Engineer: The target is a protein-tyrosine-phosphatase from Dinghuibacter, possibly just one domain of it, and the binder is a 126-residue nanobody.

Target sequence: MFSLIKRKAPVPLFPFGTDMHSHLLPGVDDGASGVEASLGLIAGLRALGYRSLVTTPHVYSELYPNTPATLAPAFATLQEALTTSEIPLRYAAEYFLDDYVDALLQDKNPLLCIYENWVLVETSFVQAPLDLDRRLFDVQLAGYKPILAHPERYPYWHLDRSKYHDFREKGLLLQVNLLSLTGYYGKAVADTARYLVKEEMVDLVGTDCHHERHIAALQKGAGDILRILEPLVRKDKLLNNHIF

Starting nanobody: QVQLVESGGGLVQAGGSLRLSCAVSGRTSSIKSVGWFRQAPGKEREFVATILVLNDGTLYADSVKGRFTISRDTAKNMVFLQMNSLKIEDTALYYCAVVLDDGEAYTVFDNQYDYWGQGTQVTVSS

In silico complex, binder last:
């Protein structure tokens, strides 16, 4: 006789394939503080339905001066702890566009790519940088495809939505944070994220997961996230399913 | 369970200097970063500076970069904001705030900070 106690309906699984924006490497940035924290976050992302992870620690010379030499040992440590896990894990970087990145490009030192030549980049949350267009052009000139992280989170563009169209015309990919859609980062960010979804200007989605609070918020908001993104999923517009 | 008390505000002439202090008490081991914000009359509260516990990394608003310096004394659980070359537009109520273990350490968004002080007034006169 099978049990008459029904299990809770499973949380709807995310159909996004790969999470390409997170901070899972232990002790390198404001994400996971150590290996046990990393394992907890990975378990949470797996439970949401992700089949592959590309984690993207900050490379930000003023705050998180990571290099391949600092990241590789952290990744190796995490990989050893995951020997019983079957979820594929790779790492790249979230590059803050600064003079360090300019030097890497000038010296032809390879950037850590999400997939092929795709590079996740971010810029200042505080003020619109005057040199952003030049820095993005230099990334492209070096042969990379820039992904602009969380464009909806920069408040200085909230009143000028033509900027998002301009980025796409220049050949950038746009990555929207899933939690932006739920209002986790505030109403102005949510309105902008939902605008980008409605206008079909979202190329990638990412968790930007740093801690358990993000996992809990993703679980709580999963229904709304799936409802809002349903048209893009149905139309196969999200590139997340192409980056394993 | 974290308490913050700002001090060191006052009246200062333009071009002058002032040093703000933030005394942090309670469960200080759970803090990822300490930030300074300011609010001028009739304006929204704005980010000024933050310092990370992990590595003492610092981030500044462009309007204060080069003039203000954030620092901390871990033995005393104090965070400081040294303000040099003060301008009339620096007049505001200055707050310190903290991000806890489960937050994003380098956030400029005030709704991501978990505990706040009461503020200290800085008035810059010509």
């Amino acid at each position: 006789m099978f049990s008459l106690i029904k299990r809770k309906a499973p949380v709807p699984l995310f159909p996004f394939g790969t999470d390409m924006h997170s901070h899972l490497l232990p002790g390198v940035d404001d994400g996971a503080s150590g290996v046990e924290a990393s394992l907890g976050l990975i378990a949470g992302l797996r439970a949401l339905g992700y089949r592959s992870l590309v984690t993207t620690p900050h490379v930000y010379s003023e705050l998180y001066p990571n290099t391949p030499a600092t990241l590789a040992p952290a990744f190796a440590t995490l990989q050893e702890a995951l020997t019983t896990s079957e979820i594929p894990l790779r790492y790249a970087a979230e590059y803050f566009l600064d003079d360090y990145v300019d030097a890497l490009l000038q010296d032809k030192n390879p950037l850590l790519c999400i997939y092929e030549n795709w590079v996740l980049v971010e810029t200042s949350f505080v003020q619109a940088p005057l040199d952003l267009d030049r820095r993005l052009f230099d990334v492209q000139l070096a042969g990379y495809k820039p992904i602009l992280a969380h464009p909806e989170r920069y408040p200085y563009w909230h009143l000028d939505r033509s900027k998002y169209h301009d980025f796409r015309e220049k050949g950038l990919l746009l990555q929207v944070n899933l939690l932006s859609l739920t209002g986790y980062y505030g109403k102005a960010v949510a309105d902008t994220a939902r605008y980008l979804v409605k206008e079909e200007m979202v190329d990638l989605v990412g968790t930007d997961c740093h801690h358990e609070r993000h996992i809990a918020a993703l679980q709580k908001g999963a229904g709304d996230i799936l409802r809002i993104l349903e048209p893009l999923v149905r139309k196969d517009k999200l590139l997340n399913n192409h980056i394993f | 369970q974290v308490q913050l008390v700002e001090s060191g505000g006052g009246l200062v002439q333009a071009g002058g200097s002032l040093r703000l202090s933030c005394a942090v008490s309670g469960r200080t081991s759970s803090i990822k970063s300490v930030g300074w914000f300011r609010q001028a009359p009739g304006k929204e509260r704005e980010f000024v500076a933050t310092i990370l516990v992990l590595n003492d990394g610092t981030l500044y608003a462009d309007s204060v970069k080069g003039r203000f310096t954030i620092s901390r004394d871990t033995a005393k659980n104090m965070v400081f904001l040294q303000m040099n070359s003060l301008k009339i537009e620096d007049t505001a109520l200055y707050y310190c705030a903290v991000v806890l273990d489960d937050g994003e350490a380098y956030t400029v968004f005030d709704n991501q900070y978990d505990y706040w002080g009461q503020g200290t007034q800085v008035t810059v006169s010509s």

What is the site like?

Analyst: It is mostly loops, including target residues 27 to 30, 62 to 65 and 125 to 127, with helices contributing R153, P155, R213 and H214. Numbering runs sequentially along each chain, without an antibody scheme. All structures and effects on binding here are computed estimates, not measurements. The starting nanobody, our first working design, has no reliable pose.

Engineer: With G103Y in the binder's CDR3, is predicted binding tighter or looser?

Analyst: Neither; it is about the same. Tyrosine adds an aromatic ring where there was no side chain, but the pose remains uncertain, so no contact can be assigned. We keep the starting sequence.

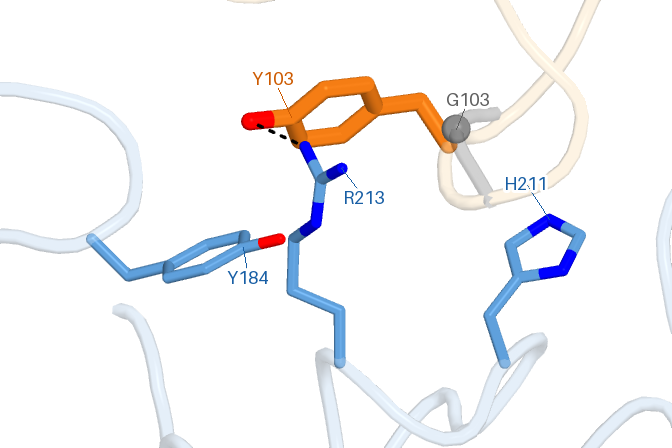
G103Y near target Y184, H211 and R213, with the old side chain gray, the new one orange and target residues blue. These views use one predicted model apiece and draw its polar contacts as dashes; the discussion ignores those that don't recur across predictions.

Engineer: After G57Y in CDR2, does predicted binding go down?

Analyst: No, it stays about level. This glycine-to-tyrosine replacement also leaves the nanobody without a settled placement, and it is not kept.

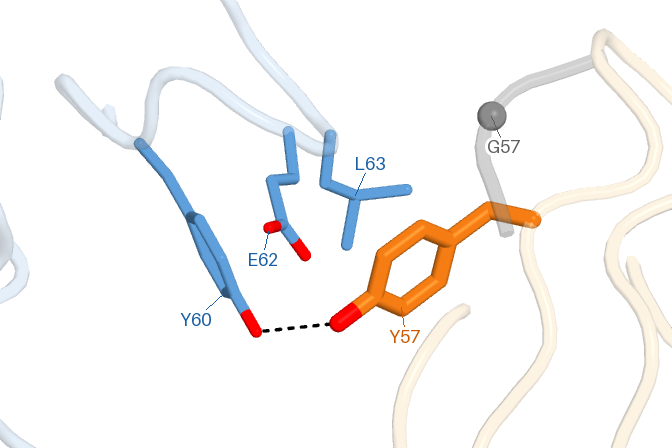
G57Y with target Y60, E62 and L63.

Engineer: Is the mutant with A105G and Q112M, both in CDR3, predicted to be a stronger binder?

Analyst: Yes, stronger, and a credible pose emerges. The backbone of binder G105 hydrogen-bonds to target D30, while binder M112 rests against target Y185. Losing a methyl group may let the loop approach D30, and methionine suits an aromatic neighbor, but their separate shares are unknown. Both enter the working design.

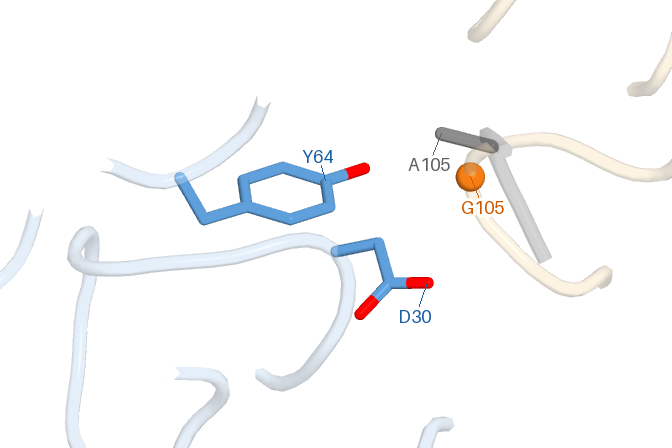
A105G with target D30 and Y64.

Engineer: Do L52I in CDR2 and D102I in CDR3 undermine the working design?

Analyst: Yes, predicted binding is weaker. Binder I52 touches target L63 and Y64, as leucine did. Binder I102 still lies against target H211 and R213, but cannot make aspartate's salt bridge to R213. Losing that polar contact could matter, as could isoleucine's different branching at 52. We keep neither.

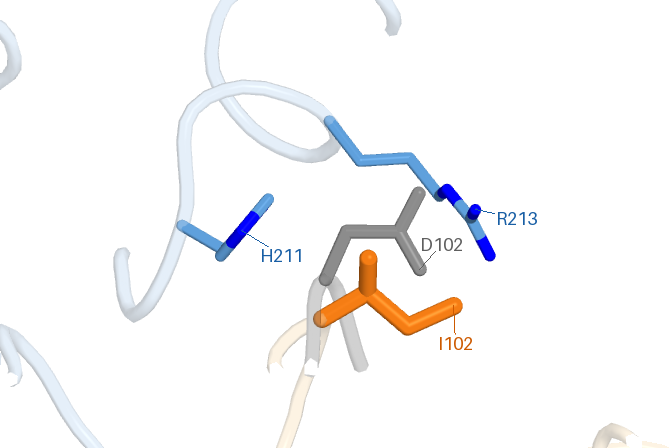
D102I with target H211 and R213.

Engineer: Is S29D, in the binder's CDR1, expected to enhance or reduce affinity?

Analyst: It is expected to do neither. Serine and aspartate both lack a consistent target contact here, so the added charge apparently has nothing to act on. Serine stays.

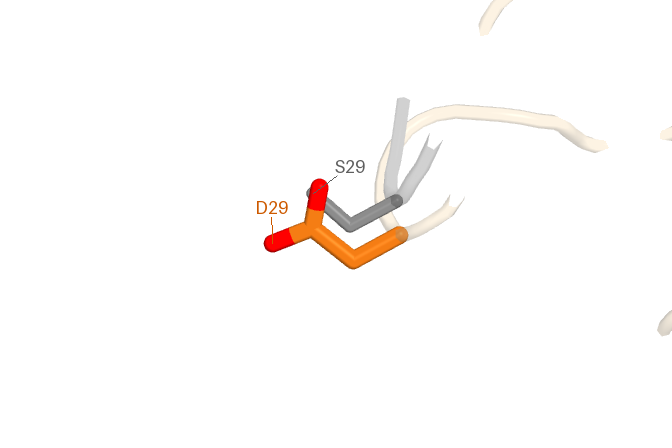
S29D, with no target residue close enough to draw.

Engineer: Is binding diminished with D102K and G105L in CDR3?

Analyst: Yes, greatly diminished in the prediction, and the pose becomes unreliable. Lysine replaces the binder's acidic partner for target R213 with a positive charge. Leucine adds bulk where the binder's backbone meets target D30. Either could be disruptive, and both are dropped.

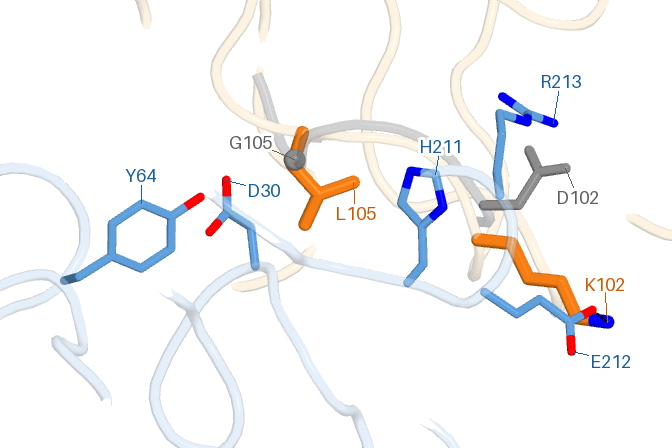
D102K and G105L with target D30, Y64, H211, E212 and R213.

Engineer: Do G105K and Y106F, neighbors in CDR3, make predicted binding tighter or looser?

Analyst: Much looser, with no dependable pose. In the working design, binder G105 bonds to target D30, and binder Y106 nestles among target Y60, L63, Y64 and F125. Phenylalanine keeps the ring but loses the hydroxyl. Lysine might seem a good partner for D30, yet there may be no room for it. The working design stands.

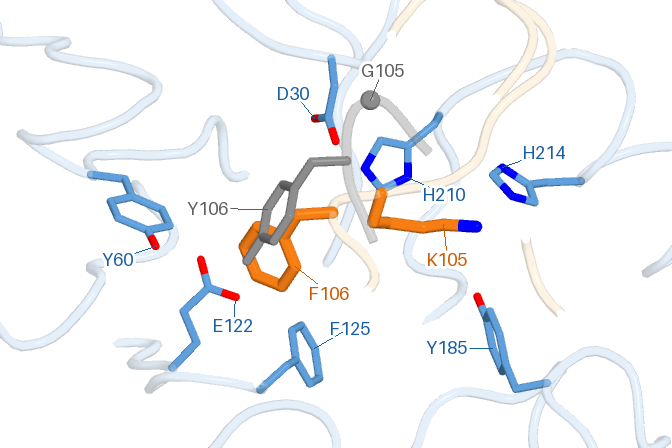
G105K and Y106F laid onto the earlier design's pose, with target residues including D30, Y60 and F125.

Engineer: After G105V and Y106R at those same positions, does predicted binding go down?

Analyst: Yes, sharply, and again there is no trustworthy placement. Valine branches right beside the backbone that bonded to target D30, while arginine trades a ring for a charge against a largely aromatic target patch. Both are plausible liabilities, and neither is kept.

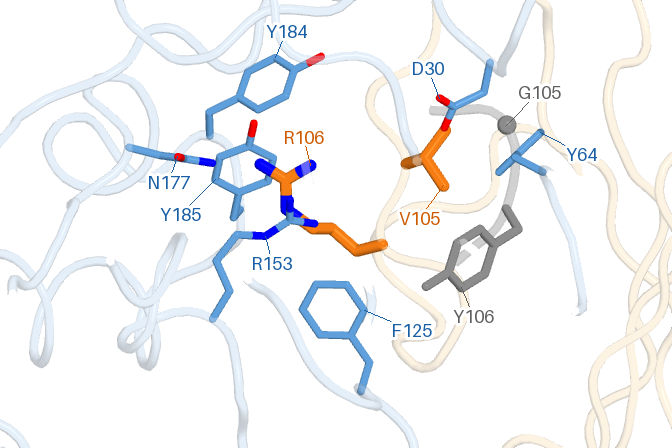
G105V and Y106R laid onto the earlier design's pose, with target residues including D30, Y64 and F125.

Engineer: Is the mutant with L54R in CDR2 and D102R in CDR3 predicted to be stronger?

Analyst: Yes, stronger. Binder L54 lay against target D29 and Y64. Arginine retains the Y64 contact and hydrogen-bonds to the backbone of target G27, so its long stem and polar tip both find a use. Binder R102 gives up the salt bridge and the contact with target H211, but lies along target R213 and makes a backbone hydrogen bond with it. The salt bridge therefore seems dispensable, although a gain at 54 could mask a cost at 102. Both arginines join the working design.

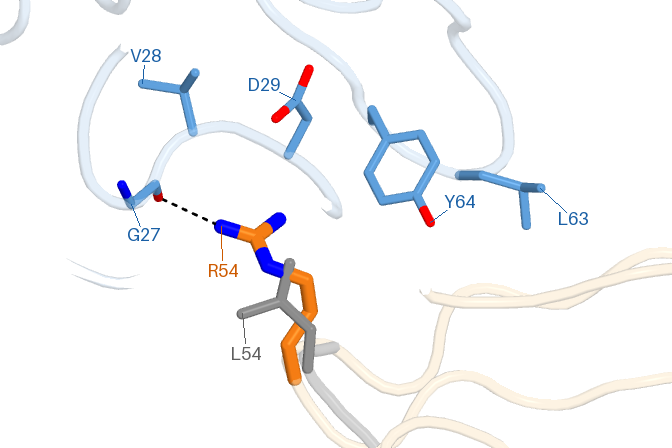
L54R with target G27, V28, D29, L63 and Y64.

Engineer: Do L52S in CDR2 and R102K in CDR3 undermine that design?

Analyst: Yes, predicted binding falls a long way and the pose is no longer clear. Serine is small and polar, so it probably cannot cover target L63 and Y64 as binder L52 does. Lysine preserves the charge at 102 but may sit differently against target R213. The two effects cannot be separated, and we retain leucine and arginine.

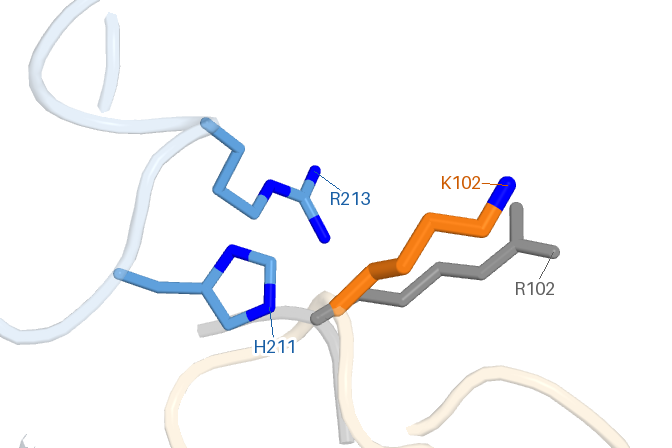
R102K laid onto the earlier design's pose, with target H211 and R213.

Engineer: Are L52I in CDR2 and G105A in CDR3 expected to enhance or reduce affinity?

Analyst: They are expected to reduce it greatly. Binder I52 holds target L63 but loses Y64. Binder A105 only grazes target D30 and Y64, without glycine's hydrogen bond. Elsewhere, binder R54 loses target Y64 and binder D62 loses a hydrogen bond to target Q127, though binder Y106 gains contact with target Y60 and F125. Two conservative replacements appear enough to shift a close fit. Neither carries forward.

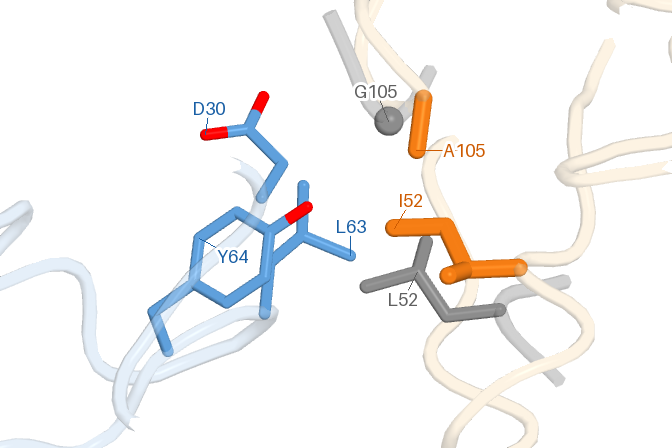
L52I and G105A with target D30, L63 and Y64.

Engineer: Is binding diminished by T58A in CDR2?

Analyst: No, it is predicted to be enhanced. Threonine and alanine both just brush target E62 and L63, so the contacts do not explain the gain. A58 becomes part of the working design.

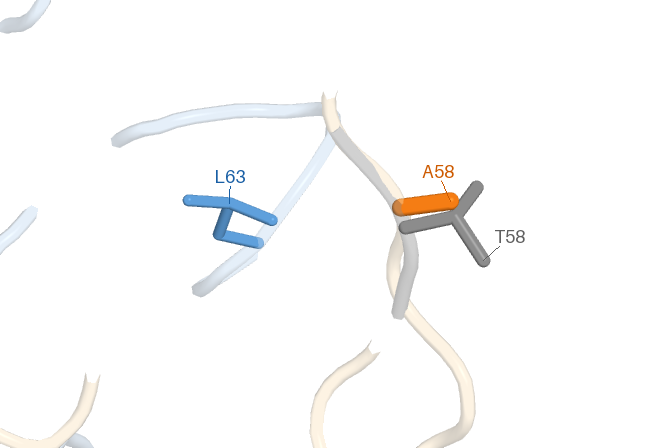
T58A with target L63.

Engineer: With G105Y and F109I in CDR3, is predicted binding tighter or looser?

Analyst: Far looser, and no convincing pose remains. Tyrosine puts a large ring at the binder's close approach to target D30. Isoleucine removes the ring that binder F109 sets against target F125 and P155. Crowding at one position and lost packing at the other could both contribute. The mutant is set aside.

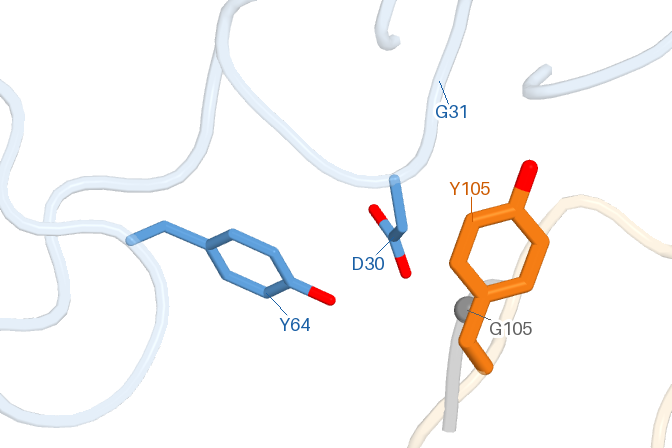
G105Y with target D30, G31 and Y64.

Engineer: After G105D alone, does predicted binding go down?

Analyst: Yes, it goes down. Binder D105 keeps the backbone hydrogen bond to target D30, presses against D30 and Y64, and even adds a hydrogen bond to Y64. However, it brings a negative charge close to D30. Binder R54 also loses its bond to target G27, and binder Y106 its contact with target Y64. Repulsion may contribute, but since neutral and positive residues at 105 also appear in weaker mutants, limited room is the likelier common cause. Glycine stays.

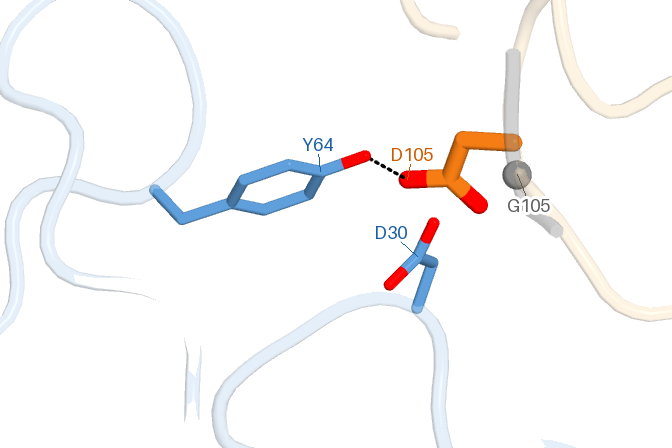
G105D with target D30 and Y64.

Engineer: Is the mutant with G57L in CDR2 and G105H in CDR3 predicted to be stronger?

Analyst: No, far weaker, with no reliable pose. Binder G57 only skims target E62 and L63, so leucine's effect there is unclear. Histidine's bulk beside target D30 fits the crowding explanation, although this pair does not isolate it. Neither is kept.

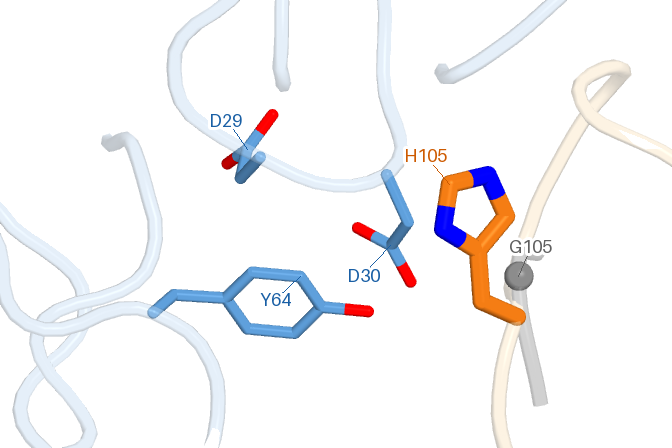
G105H with target D29, D30 and Y64.

Engineer: Which design comes out best overall?

Analyst: The one carrying L54R, T58A, D102R, A105G and Q112M. It is predicted to bind far better than the start, with moderate confidence in the interface.

Its sequence: QVQLVESGGGLVQAGGSLRLSCAVSGRTSSIKSVGWFRQAPGKEREFVATILVRNDGALYADSVKGRFTISRDTAKNMVFLQMNSLKIEDTALYYCAVVLDRGEGYTVFDNMYDYWGQGTQVTVSS

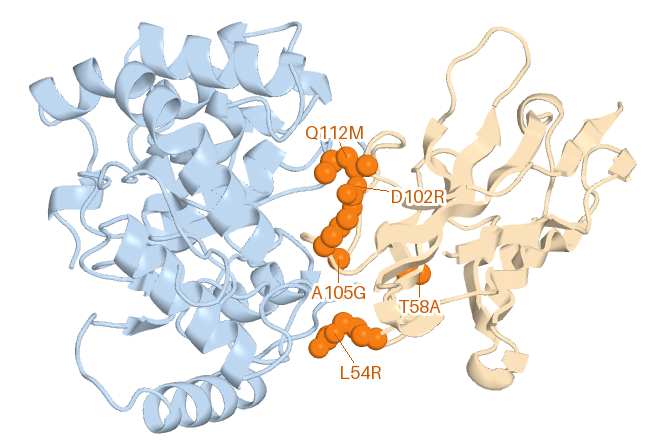
The final complex, with the target pale blue, the binder pale orange and the side chains that differ from the start as orange spheres.

Engineer: What does this target want from a binder?

Analyst: The predictions favor hydrophobic cover on two patches. Binder L52 and Y106 cover target L63 and Y64. Around target F125 and V126, binder V108 touches both, F47 and L59 meet V126, and F109 spans F125 and P155.

Polar contacts border these patches. Binder R54 reaches the backbone of target G27, binder N55 the backbone of target L63, and binder D62 lies against target Q127. Binder E104 forms a salt bridge with target R153 and touches H210, despite nearby acidic D208. Binder R102 packs along target R213 despite their like charges. Several of these positions are never varied, so their roles rest on the model's contacts alone. Alanine is favored at binder 58 for no evident reason, and binder M112 shows no steady contact in the final model.

The clearest preference is glycine at binder 105, with its backbone bonded to target D30. Every mutant that puts a side chain back there is predicted to be weaker, though only aspartate is tried alone. The predictions also favor keeping leucine at 52 and the aromatic residues at 106 and 109, on evidence from paired replacements. Above all, they argue against adding bulk or negative charge beside target D30.